Engineer: The target is a CENP-V/GFA domain-containing protein from Actinoplanes cyaneus.

Target sequence: MSEKFTGRCECGAVTYEFSKAPDFVANCYCKDCQRSSGAVMGTYFSVAADDFKLLSGNPRSYPYIAASGNTLERNFCPDCGARVFTDKLSGFPGQVFVMLGSLDNPEAVKPPIMEIFTKFRISWTKALDVPQYPGRPDGKELSPAEREKVGAGEGCG

Starting minibinder: GDENDSPELKKAIREIIKILKQMIEVLKELIKLLRDGSDDYKAIRRLEKEYKRLLKKYKKAAKDVPESKYEPYAYMAIVFYKAKEYYKNN

A model of the two together, with the target as the first chain:
């Protein structure tokens, strides 16, 4: 039998699976990851959309415009509130970003290859021994005036 | 979006994305070797040579194609390249 990675929201109403081990794993310290996760950062990884299967539940979507101007939808369990995955990413076609904390076995996923938006790192947290980026690794963020025009936040995506 | 692209442009975009995916796979293999402290210097040199070959092929294929058409894959290649350089130097 092929190996599967499985995960769920806190209450178990939303469940998913995928088969390919993720290679793109990141910690993001942006304010929006902090708020949407209720934590010092968000840890997430990408999965090909055609490998990601929602097995149960009806997650609710929260649309968001990132600092890059890219659009995305954060998906959470309407019963328990847990954020589980992000999809419909204009900047990452064909990808679903999954919250590491929703995996049944998070130890099965490789460590982050980078930390981003570290300019918002909480002062009592420590950096991992991986590349550190104050914002996006490529520096392609909208100016404050441009963000205001399109309603973009200061976050990743 | 994509419905307005010519068949020739769509084919070029697919080729660029294919090359970028190959570059990412080479970079992942390099990161594994470098992070683990491998002394297989022949494998490391071979993979670096293959990456340089793919980079040249990518630049040629992407010369006249707007980056917006393949930007997510170019971004991912940048991330893995920078991670590879980090482990090479640390």
């Amino acid at each position: 039998m092929s190996e599967k990675f499985t995960g769920r929201c806190e209450c178990g109403a939303v469940t998913y699976e995928f088969s390919k081990a993720p290679d793109f794993v990141a910690n993001c310290y942006c304010k929006d990851c902090q708020r949407s996760s209720g934590a010092v950062m968000g840890t997430y990884f990408s999965v090909a959309a055609d490998d990601f299967k929602l097995l149960s539940g009806n997650p609710r979507s929260y649309p968001y415009i990132a600092a890059s101007g890219n659009t995305l939808e954060r998906n959470f369990c309407p019963d328990c509130g847990a954020r589980v995955f992000t999809d419909k990413l204009s900047g990452f076609p064909g990808q679903v970003f999954v919250m590491l904390g929703s995996l049944d076995n998070p130890e099965a996923v490789k460590p982050p290859i980078m930390e981003i938006f570290t300019k918002f790192r909480i002062s009592w947290t420590k950096a991992l021994d991986v590349p550190q980026y104050p914002g996006r690794p490529d520096g392609k963020e909208l100016s404050p005036a441009e963000r205001e025009k399109v309603g973009a936040g200061e976050g990743c995506g | 979006g994509d419905e307005n692209d010519s068949p020739e442009l769509k084919k070029a975009i697919r080729e660029i994305i294919k090359i970028l995916k190959q570059m990412i796979e080479v970079l992942k293999e390099l990161i594994k070797l470098l992070r683990d402290g491998s002394d297989d210097y022949k494998a490391i040199r071979r993979l670096e040579k293959e990456y340089k070959r793919l980079l040249k092929k990518y630049k040629k294929a992407a010369k006249d194609v707007p980056e917006s058409k393949y930007e997510p894959y170019a971004y991912m290649a940048i991330v893995f390249y920078k991670a590879k350089e980090y482990y090479k130097n640390n």

Analyst: All structures and binding outcomes here are computed by a model, not measured.

Engineer: What happens with E67P, V79T, A83S and Y86F in the binder?

Analyst: They are predicted to weaken binding greatly, and the model finds no reliable placement. In the starting design, our reference, V79 sits against target F24, I113, M114 and P137, a nonpolar patch that may suit threonine poorly. Proline could also disturb helix 3, so the cause is unclear.

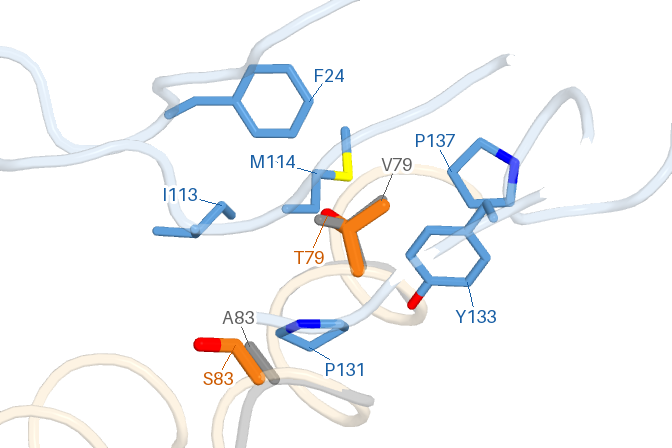
V79T and A83S near target F24, I113 and M114, with old side chains gray, new ones orange and target residues blue. Throughout, dashed lines are the polar contacts of just the one model drawn; only those that persist from model to model count as bonds in the text.

Engineer: And P72W with K82F?

Analyst: This design ranks far lower, with an uncertain binding position. In helix 3, P72 lies against target G91, F92 and P93, where tryptophan may be too bulky. K82 hydrogen-bonds to the backbone of target P137, which phenylalanine's ring cannot do.

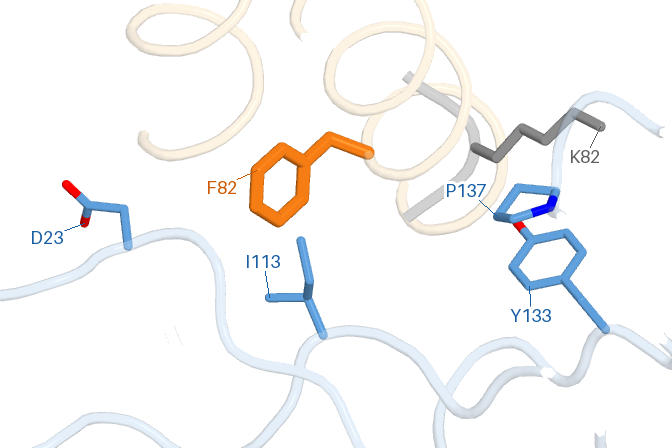
K82F laid onto the earlier pose, near target Y133 and P137.

Engineer: How about G1S, K11A, L34Y and K82R?

Analyst: Predicted affinity is higher, and this becomes the reference. Of the four, only position 82 consistently touches the target. Arginine keeps the P137 backbone bond and adds a hydrogen bond to target Y133, while binder K28 and F80 gain contacts with target Q95 and F92. Arginine's extra donors plausibly help, though its effect isn't isolated.

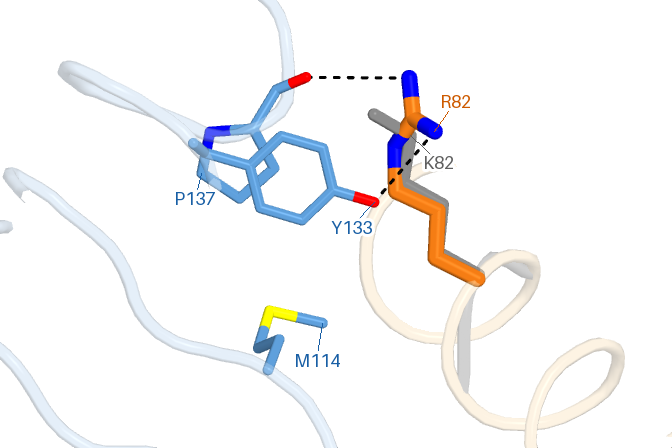
K82R near target Y133 and P137, with the old binder laid onto the new pose.

Engineer: What do K28A, R35L and R82D do?

Analyst: They are computed to be strongly unfavorable. The binder moves, and helix 1 loses its hydrogen bonds from K28 to target Q95 and from R35 to the target's P22 backbone. Aspartate 82 still bonds to Y133 but loses P137, so the Y133 bond alone seems insufficient.

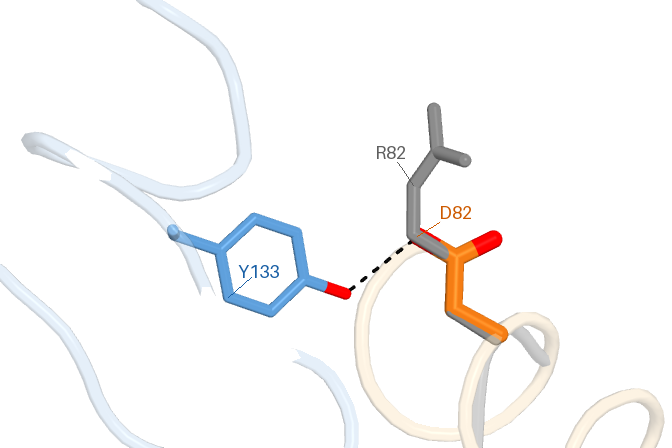
R82D near target Y133, with the old binder laid onto the new pose.

Engineer: What about E71D and Y75H?

Analyst: The pair ranks far lower and leaves the docking unresolved. In helix 3, E71 forms a salt bridge with target R136, while Y75 rests against target F92, R136, P137 and D138. Both replacements are smaller and may fall short of those partners.

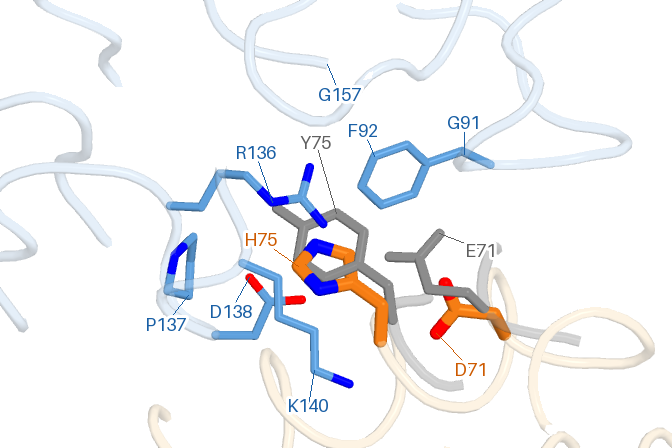
Y75H and E71D near target F92, R136 and D138.

Engineer: And R35M, Y75D, M76W and F80V?

Analyst: These are expected to hurt badly, and no dependable complex emerges. Binder Y75, M76 and F80 all touch target F92, so three neighbors of that ring change at once. Aspartate 75 could also repel target D138.

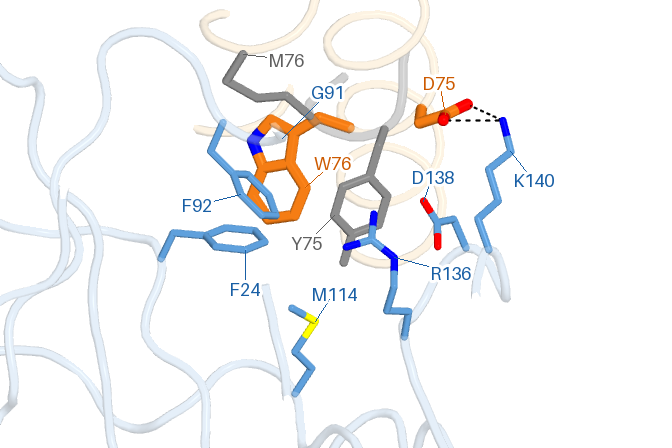
Y75D and M76W near target F24, F92 and D138.

Engineer: Suppose E71D comes with Y86E and Y87K?

Analyst: Predicted affinity is much lower, without a trustworthy placement. Late in helix 3, both tyrosines touch target I113, and Y86 also covers target V130 and P131. Charged side chains probably suit that nonpolar surface poorly, though E71D may contribute.

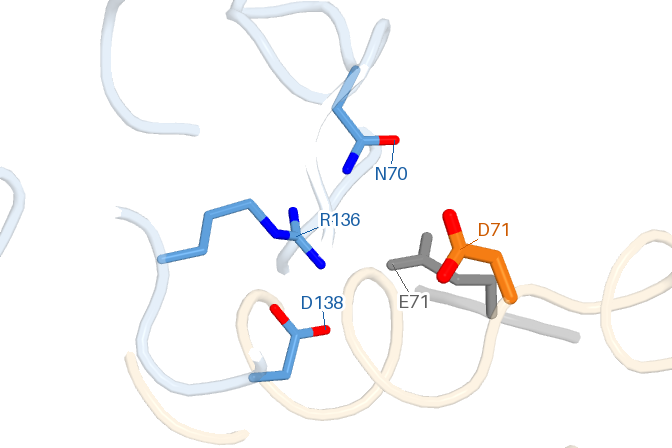
E71D laid onto the earlier pose, near target R136 and D138.

Engineer: How do K28L, Y73I and Y75R fare?

Analyst: They are predicted to weaken binding sharply. Isoleucine 73 keeps its contact with target P93, but leucine 28 cannot bond to Q95. Arginine 75 gains a salt bridge with target D138, yet leaves F92 and P137 and approaches the like-charged target K140. The binder repositions, and the new charge pair apparently cannot repay the losses.

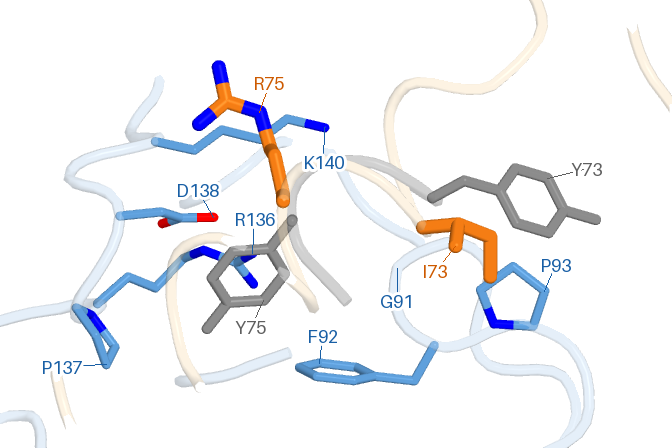
Y75R and Y73I near target P93, D138 and K140.

Engineer: And Y73Q, M76Q, F80L and Y87E?

Analyst: The design ranks much lower. Leucine 80 keeps target D23 but gives up F24, F92 and Q95. Positions 73 and 76 largely let go of target P93, and glutamate 87 only grazes target I113. Thinner nonpolar contact along helix 3 is the likely cost.

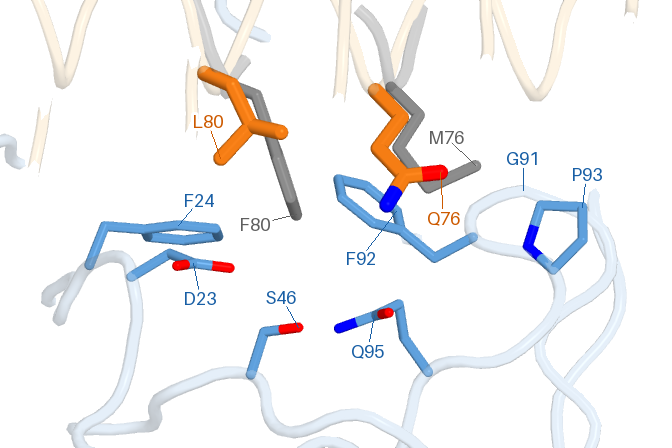
F80L and M76Q near target D23, F24 and F92.

Engineer: What about E67Q with F80Y?

Analyst: That is computed to be unfavorable. Glutamine 67 drops a salt bridge with target K140. Tyrosine 80 keeps target F24 and reaches I113, but loses D23, F92 and Q95, perhaps because its hydroxyl doesn't fit the original site. Binder R82 also loses its bond to Y133.

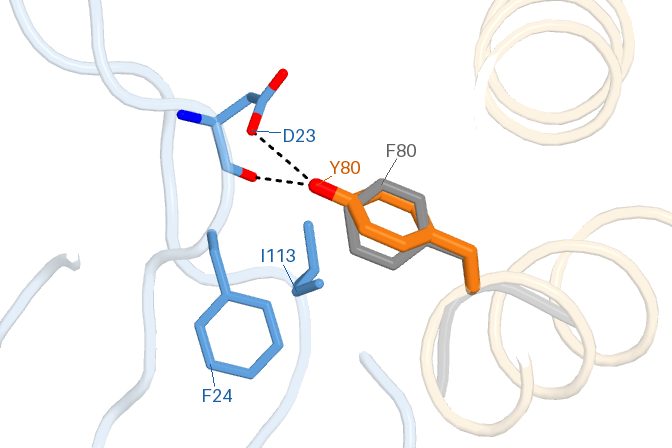
F80Y near target D23, F24 and I113, with the old binder laid onto the new pose.

Engineer: And Y75F, R82K and A83M?

Analyst: Predicted affinity is far lower. Phenylalanine 75 keeps all of tyrosine's partners, while lysine 82 loses both hydrogen bonds. Methionine 83 presses against target I113 where alanine only brushed it, and binder K28 and R35 lose their hydrogen bonds. Since the starting lysine did bond to P137, crowding at 83 is one possible cause.

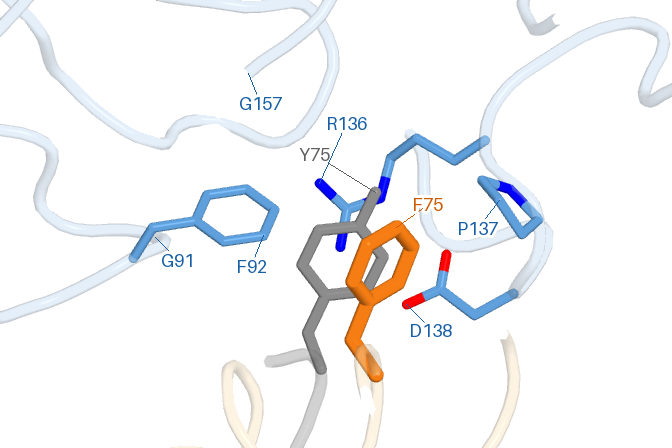
Y75F near target F92, R136, P137 and D138.

Engineer: What comes of R35Q, E71A and Y75L?

Analyst: They are expected to hurt. Glutamine 35 loses target P22 and K110, and alanine 71 loses the R136 salt bridge. Leucine 75 keeps F92, P137 and D138 but misses R136, and the binder settles differently. The drop is smaller than with the other designs changing Y75, perhaps partly because leucine preserves nonpolar contact.

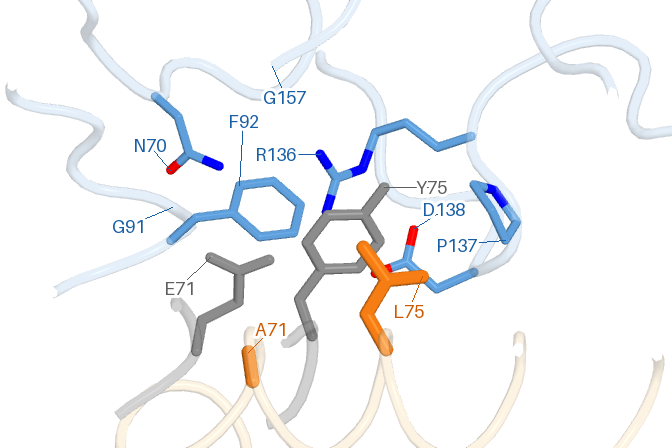
Y75L and E71A near target F92, R136 and P137.

Engineer: And K28Q with E67Q?

Analyst: Predicted affinity is about unchanged, so the reference stays. Glutamine 28 trades the hydrogen bond with target Q95 for one with D23. The K140 salt bridge from position 67 looks dispensable, which points toward F80Y as the cost in the earlier pair.

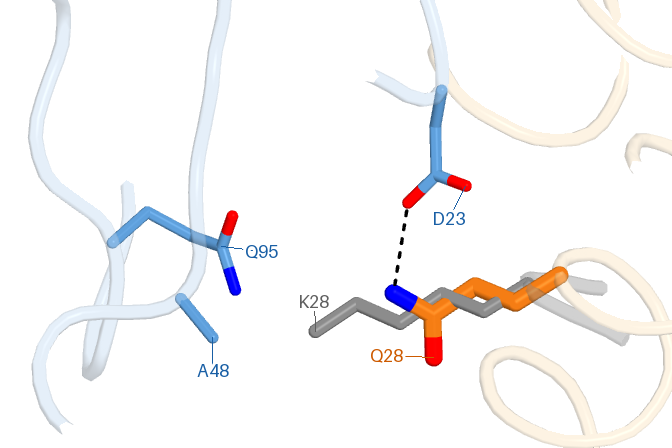
K28Q near target D23 and Q95.

Engineer: How about P72H and R82L?

Analyst: These are computed to be very unfavorable, and the binder's position becomes uncertain. Histidine may crowd the target loop at S90, G91 and P93, where proline fits. Leucine cannot make arginine's hydrogen bonds to Y133 and P137. Either could be responsible.

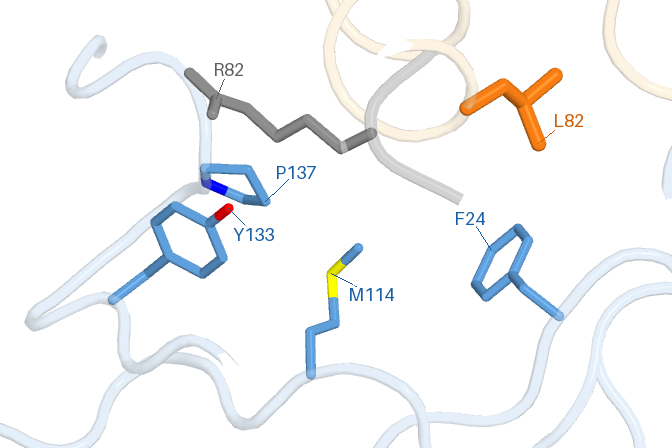
R82L laid onto the earlier pose, near target Y133 and P137.

Engineer: And Y51F, K84Y and Y87L?

Analyst: This design ranks lower. Positions 51 and 84 stay clear of the target, while leucine 87 scarcely reaches target I113, where tyrosine rested. Binder R82 also loses both hydrogen bonds and F80 loses F92, so the ring at 87 may help seat helix 3.

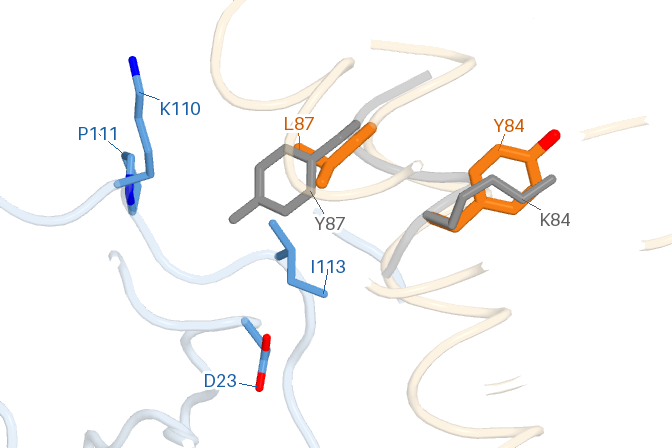
Y87L and K84Y near target K110 and I113.

Engineer: What about E3P and E25K?

Analyst: They are predicted to strengthen binding, making this the reference. Position 3, in a loop, and position 25, in helix 1, have no lasting target partner before or after. Binder Y87 gains contact with target K110, but any link to the swaps is indirect.

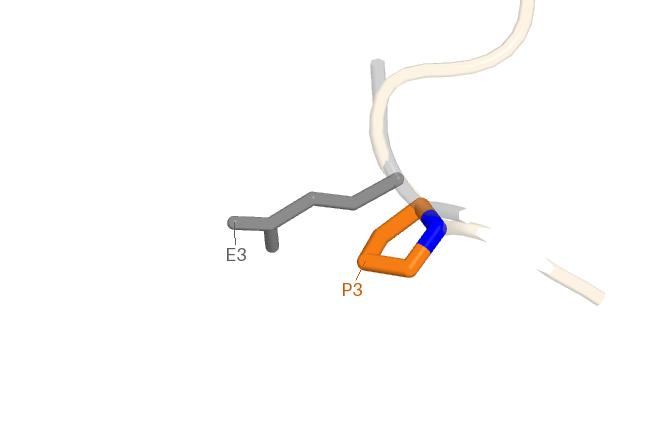
E3P, with no target residue close enough to draw.

Engineer: And A12K, I13V and K32A?

Analyst: Predicted affinity is higher, and these swaps carry forward. All three lie in helix 1 and neither make nor lose a consistent target contact, so the contacts don't explain the gain.

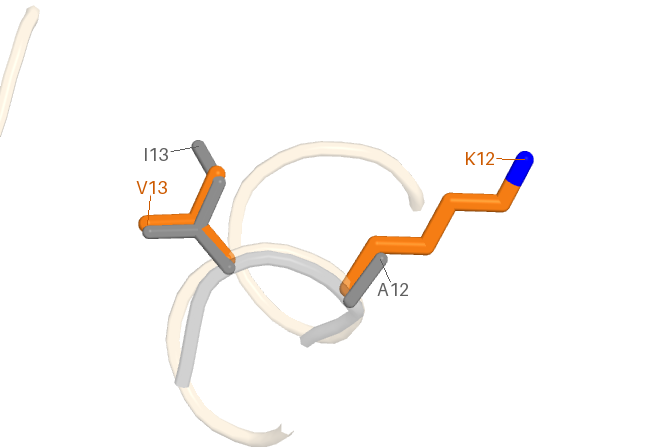
A12K and I13V, with no target residue near enough to show.

Engineer: Which design is best overall?

Analyst: That last one, which ranks far above the start and has a confidently modelled interface. It carries G1S, E3P, K11A, A12K, I13V, E25K, K32A, L34Y and K82R.

Final sequence: SDPNDSPELKAKVREIIKILKQMIKVLKELIALYRDGSDDYKAIRRLEKEYKRLLKKYKKAAKDVPESKYEPYAYMAIVFYRAKEYYKNN

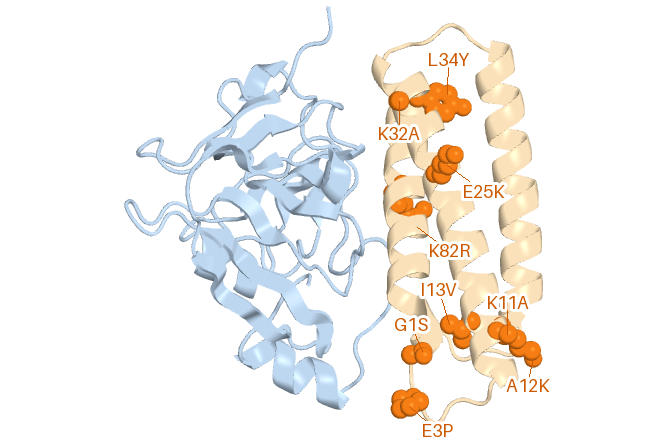
The final complex, with the target pale blue, the binder pale orange and side chains differing from the start as orange spheres.

Engineer: So what does this target want from a binder?

Analyst: The predictions favor a largely nonpolar face on helix 3, though grouped swaps make each preference an inference. Binder Y75, M76, V79 and F80 surround target F92, with V79 and F80 also meeting F24. Compact P72, together with Y73, meets target P93, while the rings of Y86 and Y87 cover target I113.

Around that face, the predictions favor glutamate at 71 for target R136, arginine at 35 for the P22 backbone, and arginine at 82 for the P137 backbone. In the final design R82 still touches Y133, though without the hydrogen bond. Lysine or glutamine at 28 can hydrogen-bond to target D23 or Q95, and position 67 seems able to lose its charge.

They favor avoiding added bulk at 72 and 83, charges at 75, 86 and 87, replacements for F80, and acidic or nonpolar side chains at 82. Swaps away from the interface can also raise predicted affinity, for reasons the contacts don't reveal.